# Replacements in a nanobody against a Microgenomates protein

The target is a large polyvalent protein-associated domain-containing protein from the Microgenomates group, or possibly one domain of it.

Target sequence: MAKGKRKSKFDKARDKAHRFYFNKWRGNEKTTPAFGQKIRVTRSGWNHLINPYHKRTKVEQARRFEVLPLARKLLEEAQTFQEHRKDNFGHYFAFVGYVGGRKIKVVVRSKTFHGQKFFFSVMIVL

Starting nanobody: DVQLVESGGGLVNPGGSLRLSCAASGRTFSTQDMGWFRQAPGKEREFVVAIGWNGRTLDAVSLEGRFTISRDNAKNTVYLQINSLRPEDTAVYYCASAPGQDPFFASTVGYLDYWGQGTLVTVSS

A model of the two together, with the target as the first chain:
Amino acid sequence: MAKGKRKSKFDKARDKAHRFYFNKWRGNEKTTPAFGQKIRVTRSGWNHLINPYHKRTKVEQARRFEVLPLARKLLEEAQTFQEHRKDNFGHYFAFVGYVGGRKIKVVVRSKTFHGQKFFFSVMIVL
Amino acid sequence: DVQLVESGGGLVNPGGSLRLSCAASGRTFSTQDMGWFRQAPGKEREFVVAIGWNGRTLDAVSLEGRFTISRDNAKNTVYLQINSLRPEDTAVYYCASAPGQDPFFASTVGYLDYWGQGTLVTVSS
């Protein structure tokens, strides 16, 4: 039998994050101090954020959704990234900081070092 | 569950090379993301290089490509080749793993589930 209609904590967090991502953040990106450019927020970034291959618990995933607005704040305020990683697909810049009482890491990607930057991921640092 | 045992550490001259091994035991090695980290005395554990369950690698750019990771799923073993060794590479080197997922989780200390005991690399000065 199908479960009743009442939304779980996970579903509520996901829906709120989805509204923030697409209605508040995407299309309203601000120039960031670290790069002197807008970090673009895209559907591809959302699809990566919700990727089911991240096998952590629903509680952990809900926490990532809940801190998504803090990721925006970190990127708008941070003066520089702390980590720089590279693979065959490009560059990844990690911003680590305390925002809203949480230690988070936000990852931004680009094809080339100086190219357009895109939001890639957010995680809580344990 | 995975158990990890590093080996291959030792004393080397500057400019030398060293290959570390990380033997994994457990049924899930082929589905694990694997990473190498290091910790110098008095410093925080830092990311060196990672390899995903799918063979993708992720490098710390600050290490200038001197560290190469590879995996052999038939032997349940991950390797770290260290070239052009410098005195500042002196550290305990740790192998670590987590279930395959976003490669940045494998580069983030707090998200790795299993850790080896470490192997000491000393570069003479």
């Amino acid at each position: 039998m199908a479960k009743g209609k009442r939304k779980s904590k996970f579903d509520k967090a996901r829906d709120k994050a989805h509204r923030f991502y697409f209605n508040k953040w995407r299309g309203n990106e601000k120039t960031t101090p670290a790069f002197g450019q807008k970090i673009r927020v895209t559907r591809s970034g959302w699809n990566h954020l919700i990727n089911p291959y991240h096998k952590r618990t629903k509680v952990e995933q809900a926490r990532r959704f809940e801190v998504l607005p803090l990721a925006r704040k970190l990127l708008e305020e941070a003066q520089t990234f702390q980590e720089h990683r590279k693979d065959n697909f490009g560059h990844y810049f990690a911003f680590v900081g305390y925002v809203g009482g949480r230690k988070i890491k936000v990852v931004v990607r680009s094809k080339t070092f100086h190219g357009q930057k895109f939001f890639f991921s957010v995680m809580i640092v344990l | 569950d995975v158990q990890l045992v590093e080996s291959g550490g030792g004393l080397v001259n500057p400019g030398g090379s060293l290959r570390l091994s990380c033997a994994a035991s457990g049924r899930t090695f082929s589905t694990q993301d694997m990473g190498w980290f290091r910790q110098a005395p008095g410093k925080e554990r830092e990311f060196v290089v990672a390899i995903g369950w799918n063979g993708r690698t992720l490098d710390a750019v600050s290490l200038e490509g001197r560290f190469t990771i590879s995996r052999d799923n038939a032997k349940n073993t991950v390797y770290l080749q260290i070239n052009s060794l410098r005195p500042e590479d002196t550290a305990v080197y740790y192998c670590a793993s987590a279930p395959g997922q976003d490669p940045f989780f494998a580069s983030t200390v707090g998200y790795l589930d299993y850790w080896g005991q470490g192997t000491l690399v000393t570069v003479s000065s």

The target site spans strands bearing His84 to Asp87, Tyr92, Val107, Phe120 and Met123, a loop bearing Lys55 and Arg56, and helical residues including Glu60 and Arg64. Numbering is sequential along each chain and follows no antibody scheme.

All structures and binding outcomes here are computed, not measured. Each variant is built on and compared with the incumbent, the best design so far. The first incumbent is the starting nanobody, which has no reliable placement on the target.

## Aspartate 102 to glutamate

Lengthening this CDR3 acid leaves predicted affinity about the same. Neither design docks convincingly, so there are no contacts to compare, and Asp102 stays.

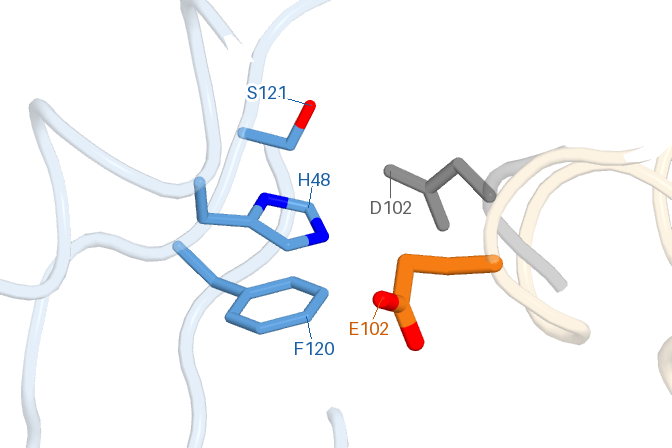
Aspartate 102 (gray) to glutamate (orange), with target His48, Phe120 and Ser121 in blue. Here and below, any dashes link polar atoms that lie close in one sampled model; the text follows the consensus of the predictions, so the two can differ.

## Arginine 56 to phenylalanine

With phenylalanine in place of its CDR2 Arg56, the binder ranks worse. A positive charge gives way to an aromatic ring, but both poses are too uncertain to explain the loss. Arginine stays.

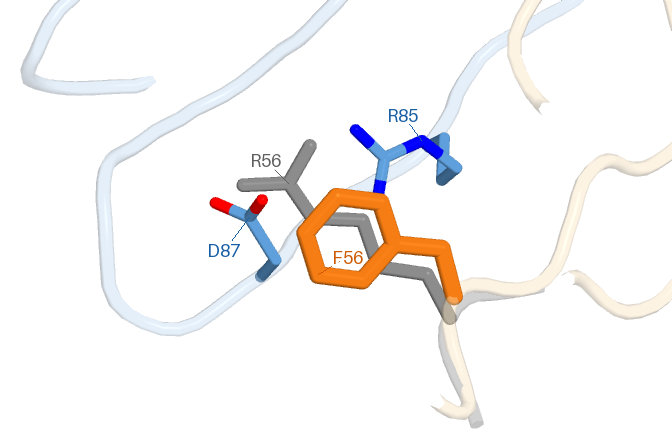
Arginine 56 to phenylalanine, with the old binder superimposed on the new pose beside target Arg85 and Asp87.

## Aspartate 59 to glycine

Removing this CDR2 side chain is predicted to weaken binding. Glycine makes a backbone more flexible, though without a trustworthy pose the cause remains open. The incumbent stands.

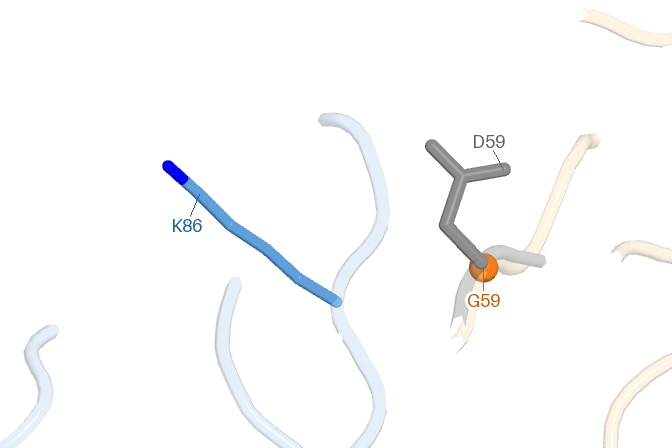
Aspartate 59 to glycine, with target Lys86.

## Leucine 58 to tryptophan

The variant with tryptophan at CDR2 position 58 is expected to be a weaker binder. Its placement is also unresolved, so contacts offer no explanation. Leu58 is retained.

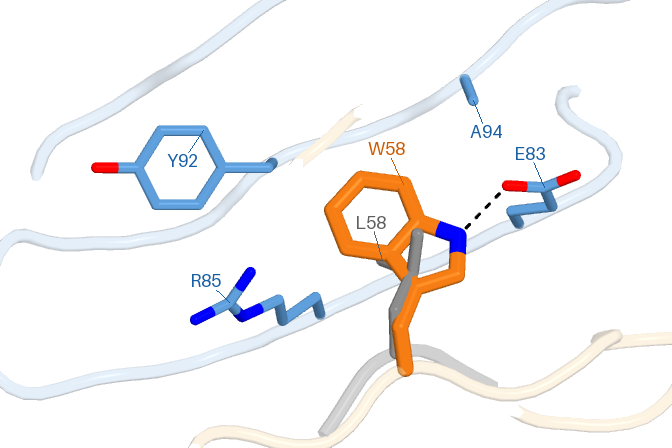
Leucine 58 to tryptophan, with the old binder superimposed on the new pose beside target Glu83, Arg85, Tyr92 and Ala94.

## Glycine 100 to tryptophan

Tryptophan at CDR3 position 100 is predicted to strengthen binding. The nanobody now adopts a defined pose, with Trp100 resting against target Tyr53. The indole offers a broad surface where glycine has no side chain, which may help anchor the loop. This variant becomes the incumbent.

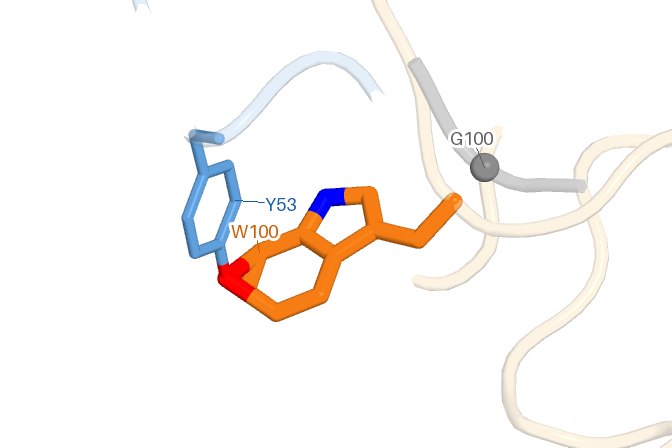
Glycine 100 to tryptophan, with target Tyr53.

## Arginine 56 to lysine, aspartate 59 to phenylalanine, phenylalanine 104 to alanine

Together these replacements rank far worse, and the defined pose disappears. In the incumbent, binder Arg56 lies against target Phe89, and Asp59 forms a backbone-to-backbone hydrogen bond with target Lys86. CDR3 Phe104 covers target Val107, Phe120, Ser121 and Met123.

Alanine is probably too small for that largely hydrophobic patch, although the other replacements may share the blame. None is kept.

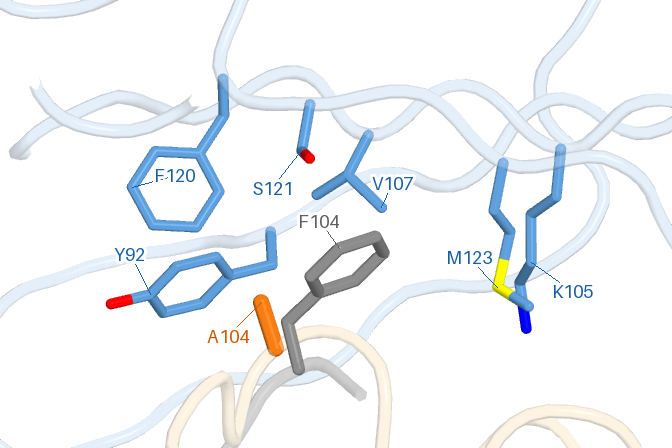
Phenylalanine 104 to alanine, with target Tyr92, Val107, Phe120 and Met123.

## Aspartate 59 to tryptophan

The modelled interface improves with tryptophan at position 59. The backbone hydrogen bond to target Lys86 persists, and the new side chain packs against target Lys86 and Asp87. Even charged residues have nonpolar carbons that a ring can cover, which plausibly explains the gain. Trp59 joins Trp100 in the incumbent.

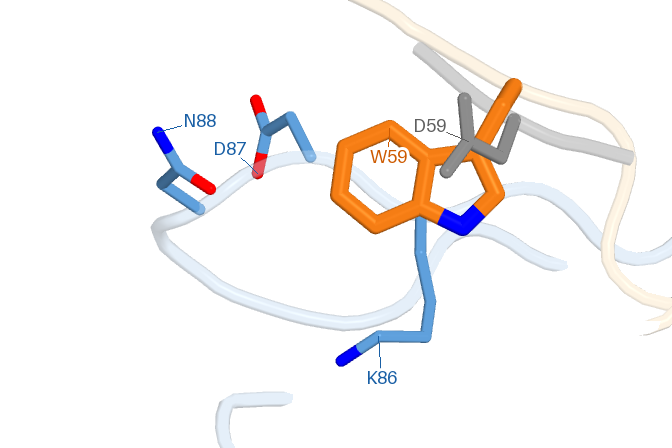
Aspartate 59 to tryptophan, with target Lys86, Asp87 and Asn88.

## Aspartate 102 to glutamate, alongside Trp59 and Trp100

In this background, glutamate leaves the ranking essentially unchanged. Asp102 hydrogen-bonds to target His48 and Tyr53 and leans on the tyrosine, whereas Glu102 only grazes target Asn51. Binder Gln101 meanwhile gains packing against target His54. Either that compensates or the lost bonds contribute little. Asp102 stays.

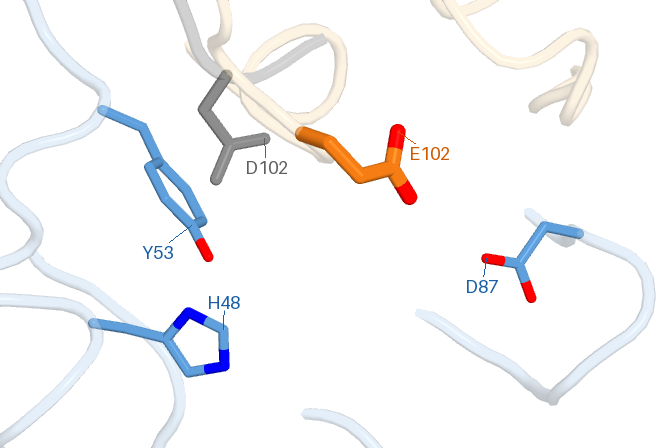
Aspartate 102 to glutamate, with target His48, Tyr53 and Asp87.

## Tryptophan 59 to aspartate, tryptophan 100 to glycine, glutamine 101 to glycine

Predicted affinity is lower with these replacements. Asp59 keeps the backbone bond but loses the packing against target Lys86 and Asp87. Binder positions 100 and 101 only brush the target's Tyr53 to Lys55 stretch, both before and after. Lost CDR2 packing and a more flexible CDR3 could each contribute. The incumbent holds.

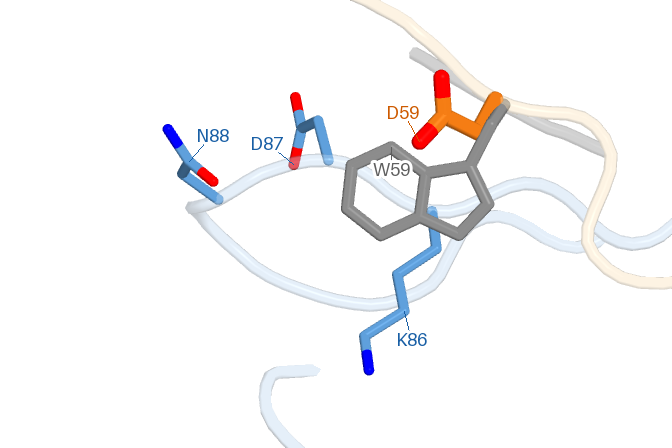
Tryptophan 59 to aspartate, with target Lys86, Asp87 and Asn88.

## Phenylalanine 105 to asparagine

The modelled interface deteriorates with asparagine at this CDR3 position. Phe105 sits against target Tyr53, Arg64 and Met123, while Asn105 scarcely reaches Arg64. A small polar amide apparently cannot fill the ring's space, and new packing between binder Trp100 and target Glu60 does not make up the difference. Phe105 is retained.

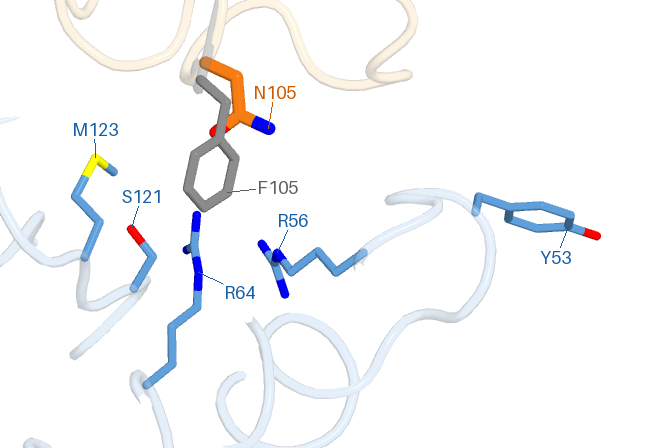
Phenylalanine 105 to asparagine, with target Tyr53, Arg56, Arg64 and Met123.

## Arginine 56 to tryptophan, tryptophan 59 to glutamine, glutamine 101 to tryptophan

This variant is expected to be a much weaker binder and is set aside. Binder Arg56 forms a salt bridge with target Asp87 and a hydrogen bond to target Tyr92. Trp56 hydrogen-bonds to that aspartate and packs against it and target Phe89, but cannot pair charges. Gln59 holds target Lys86 while losing Asp87, and Trp101 finds no lasting contact.

Elsewhere, binder Asp102 trades its bond to target His48 for a salt bridge with target Arg56, and Phe105 loses its packing on target Arg64. No single replacement can be assigned the loss.

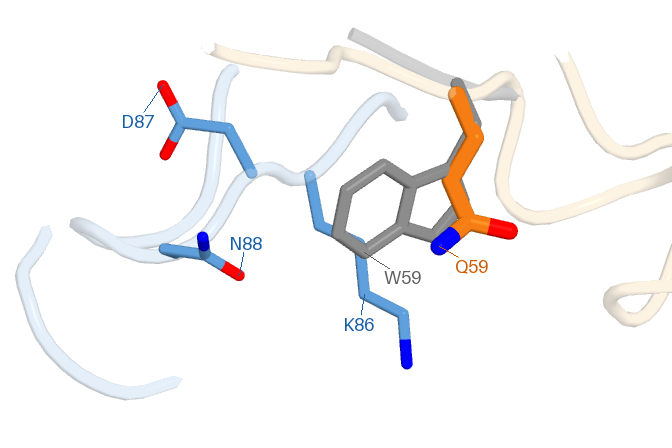
Tryptophan 59 to glutamine, with target Lys86, Asp87 and Asn88.

## Proline 99 to arginine

Arginine at CDR3 position 99 makes no appreciable difference to predicted binding. Proline skims target Lys55, while arginine forms a salt bridge with target Glu60. The cost of stripping water from the charges, or of losing proline's rigidity, may cancel the benefit. The incumbent is unchanged.

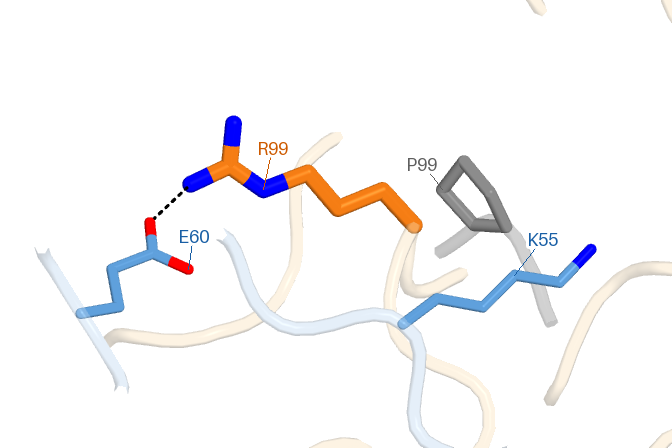
Proline 99 to arginine, with target Lys55 and Glu60.

## Tryptophan 59 to glutamate, glutamine 101 to phenylalanine, aspartate 102 to phenylalanine

The combination is predicted to weaken binding and is dropped. Glu59 adds a salt bridge to target Lys86 but no longer covers Asp87. Neither new phenylalanine settles against the target, the Asp102 bonds to target His48 and Tyr53 vanish, and Phe105 stops packing against target Arg64. These losses seem to outweigh the new charge pair.

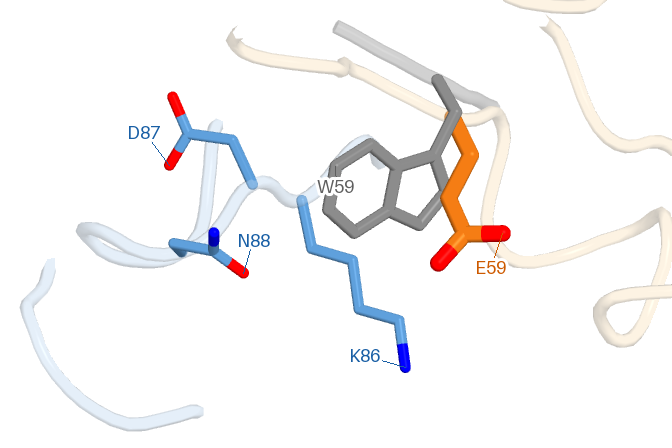
Tryptophan 59 to glutamate, with target Lys86, Asp87 and Asn88.

## Proline 99 to arginine, phenylalanine 104 to isoleucine, leucine 112 to methionine

Predicted affinity is higher, and all three CDR3 replacements enter the incumbent. Arg99 pairs with target Glu60, lies along target Lys55 and hydrogen-bonds to its backbone. Ile104 preserves the packing against target Tyr92, Val107 and Met123 and, in this comparison, adds Phe120. Position 112 makes no persistent contact either way, while binder Trp100 gains packing against target Arg56.

A branched side chain may fit the hydrophobic patch well, and the target loop may be held more closely. Arg99 alone is neutral and the others are not tried singly, so the credit belongs to the set.

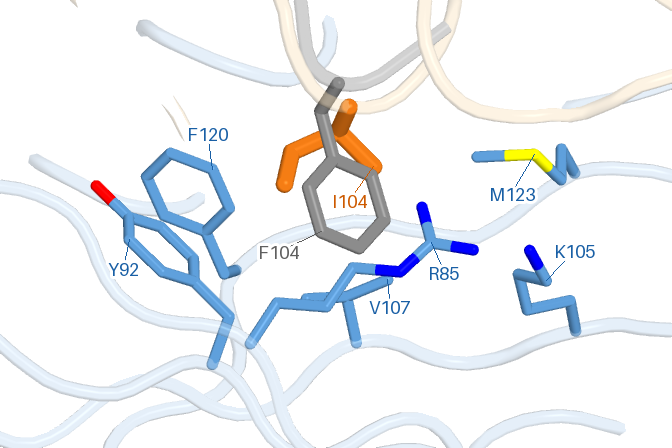
Phenylalanine 104 to isoleucine, with target Tyr92, Val107, Phe120 and Met123.

## Tryptophan 59 to aspartate, tryptophan 100 to glycine, threonine 108 to aspartate

This variant ranks far worse and is discarded. Asp59 retains only its backbone bond to target Lys86. Gly100 makes a backbone bond to target Lys55 but lacks the indole's packing against that loop. In CDR3, Asp108 forms a salt bridge with target Lys105, replacing threonine's hydrogen bond there and its packing on target Met123.

Binder Leu58 also loses packing on target Lys86 and Tyr92, and Phe105 on target Arg56. The new polar contacts appear unable to offset such widespread loosening.

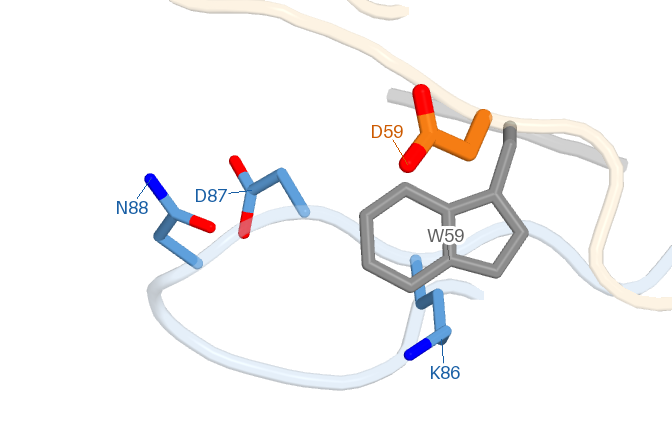
Tryptophan 59 to aspartate, with target Lys86, Asp87 and Asn88.

## The resulting design

The best design carries Trp59, Arg99, Trp100, Ile104 and Met112. It ranks far better than the start and has a confidently predicted interface.

Final nanobody: DVQLVESGGGLVNPGGSLRLSCAASGRTFSTQDMGWFRQAPGKEREFVVAIGWNGRTLWAVSLEGRFTISRDNAKNTVYLQINSLRPEDTAVYYCASARWQDPIFASTVGYMDYWGQGTLVTVSS

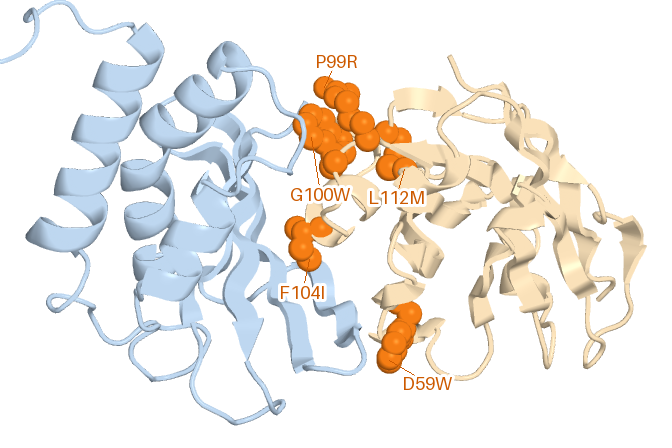
The final complex, with the target pale blue, the binder pale orange and side chains that differ from the start as orange spheres.

## What this target wants from a binder

Along the target's His84 to Asp87 strand, the predictions favor backbone pairing reinforced by packing. Binder Trp59 and framework Val61 provide both, with Leu58 and framework Phe47 adding nonpolar surface. Binder Arg56 supplies a positive partner for target Asp87.

In CDR3, they favor a large aromatic at 100 against the target loop, a substantial hydrophobic side chain at 104 over target Val107 and Phe120, and a ring at 105 against target Arg64 and Met123. Binder Thr108 and Tyr111 also cover that methionine, and Ser107 hydrogen-bonds to target Arg85. Arg99 complements target Glu60, though a predicted gain appears only in combination.

The predictions argue against phenylalanine at 56, tryptophan at 58, and shrinking the packing residues at 59, 100, 104 or 105, although the evidence at 104 comes from a combined variant. Aromatics at 101 and 102 find no stable partner. Above all, they disfavor giving up packing to gain a salt bridge.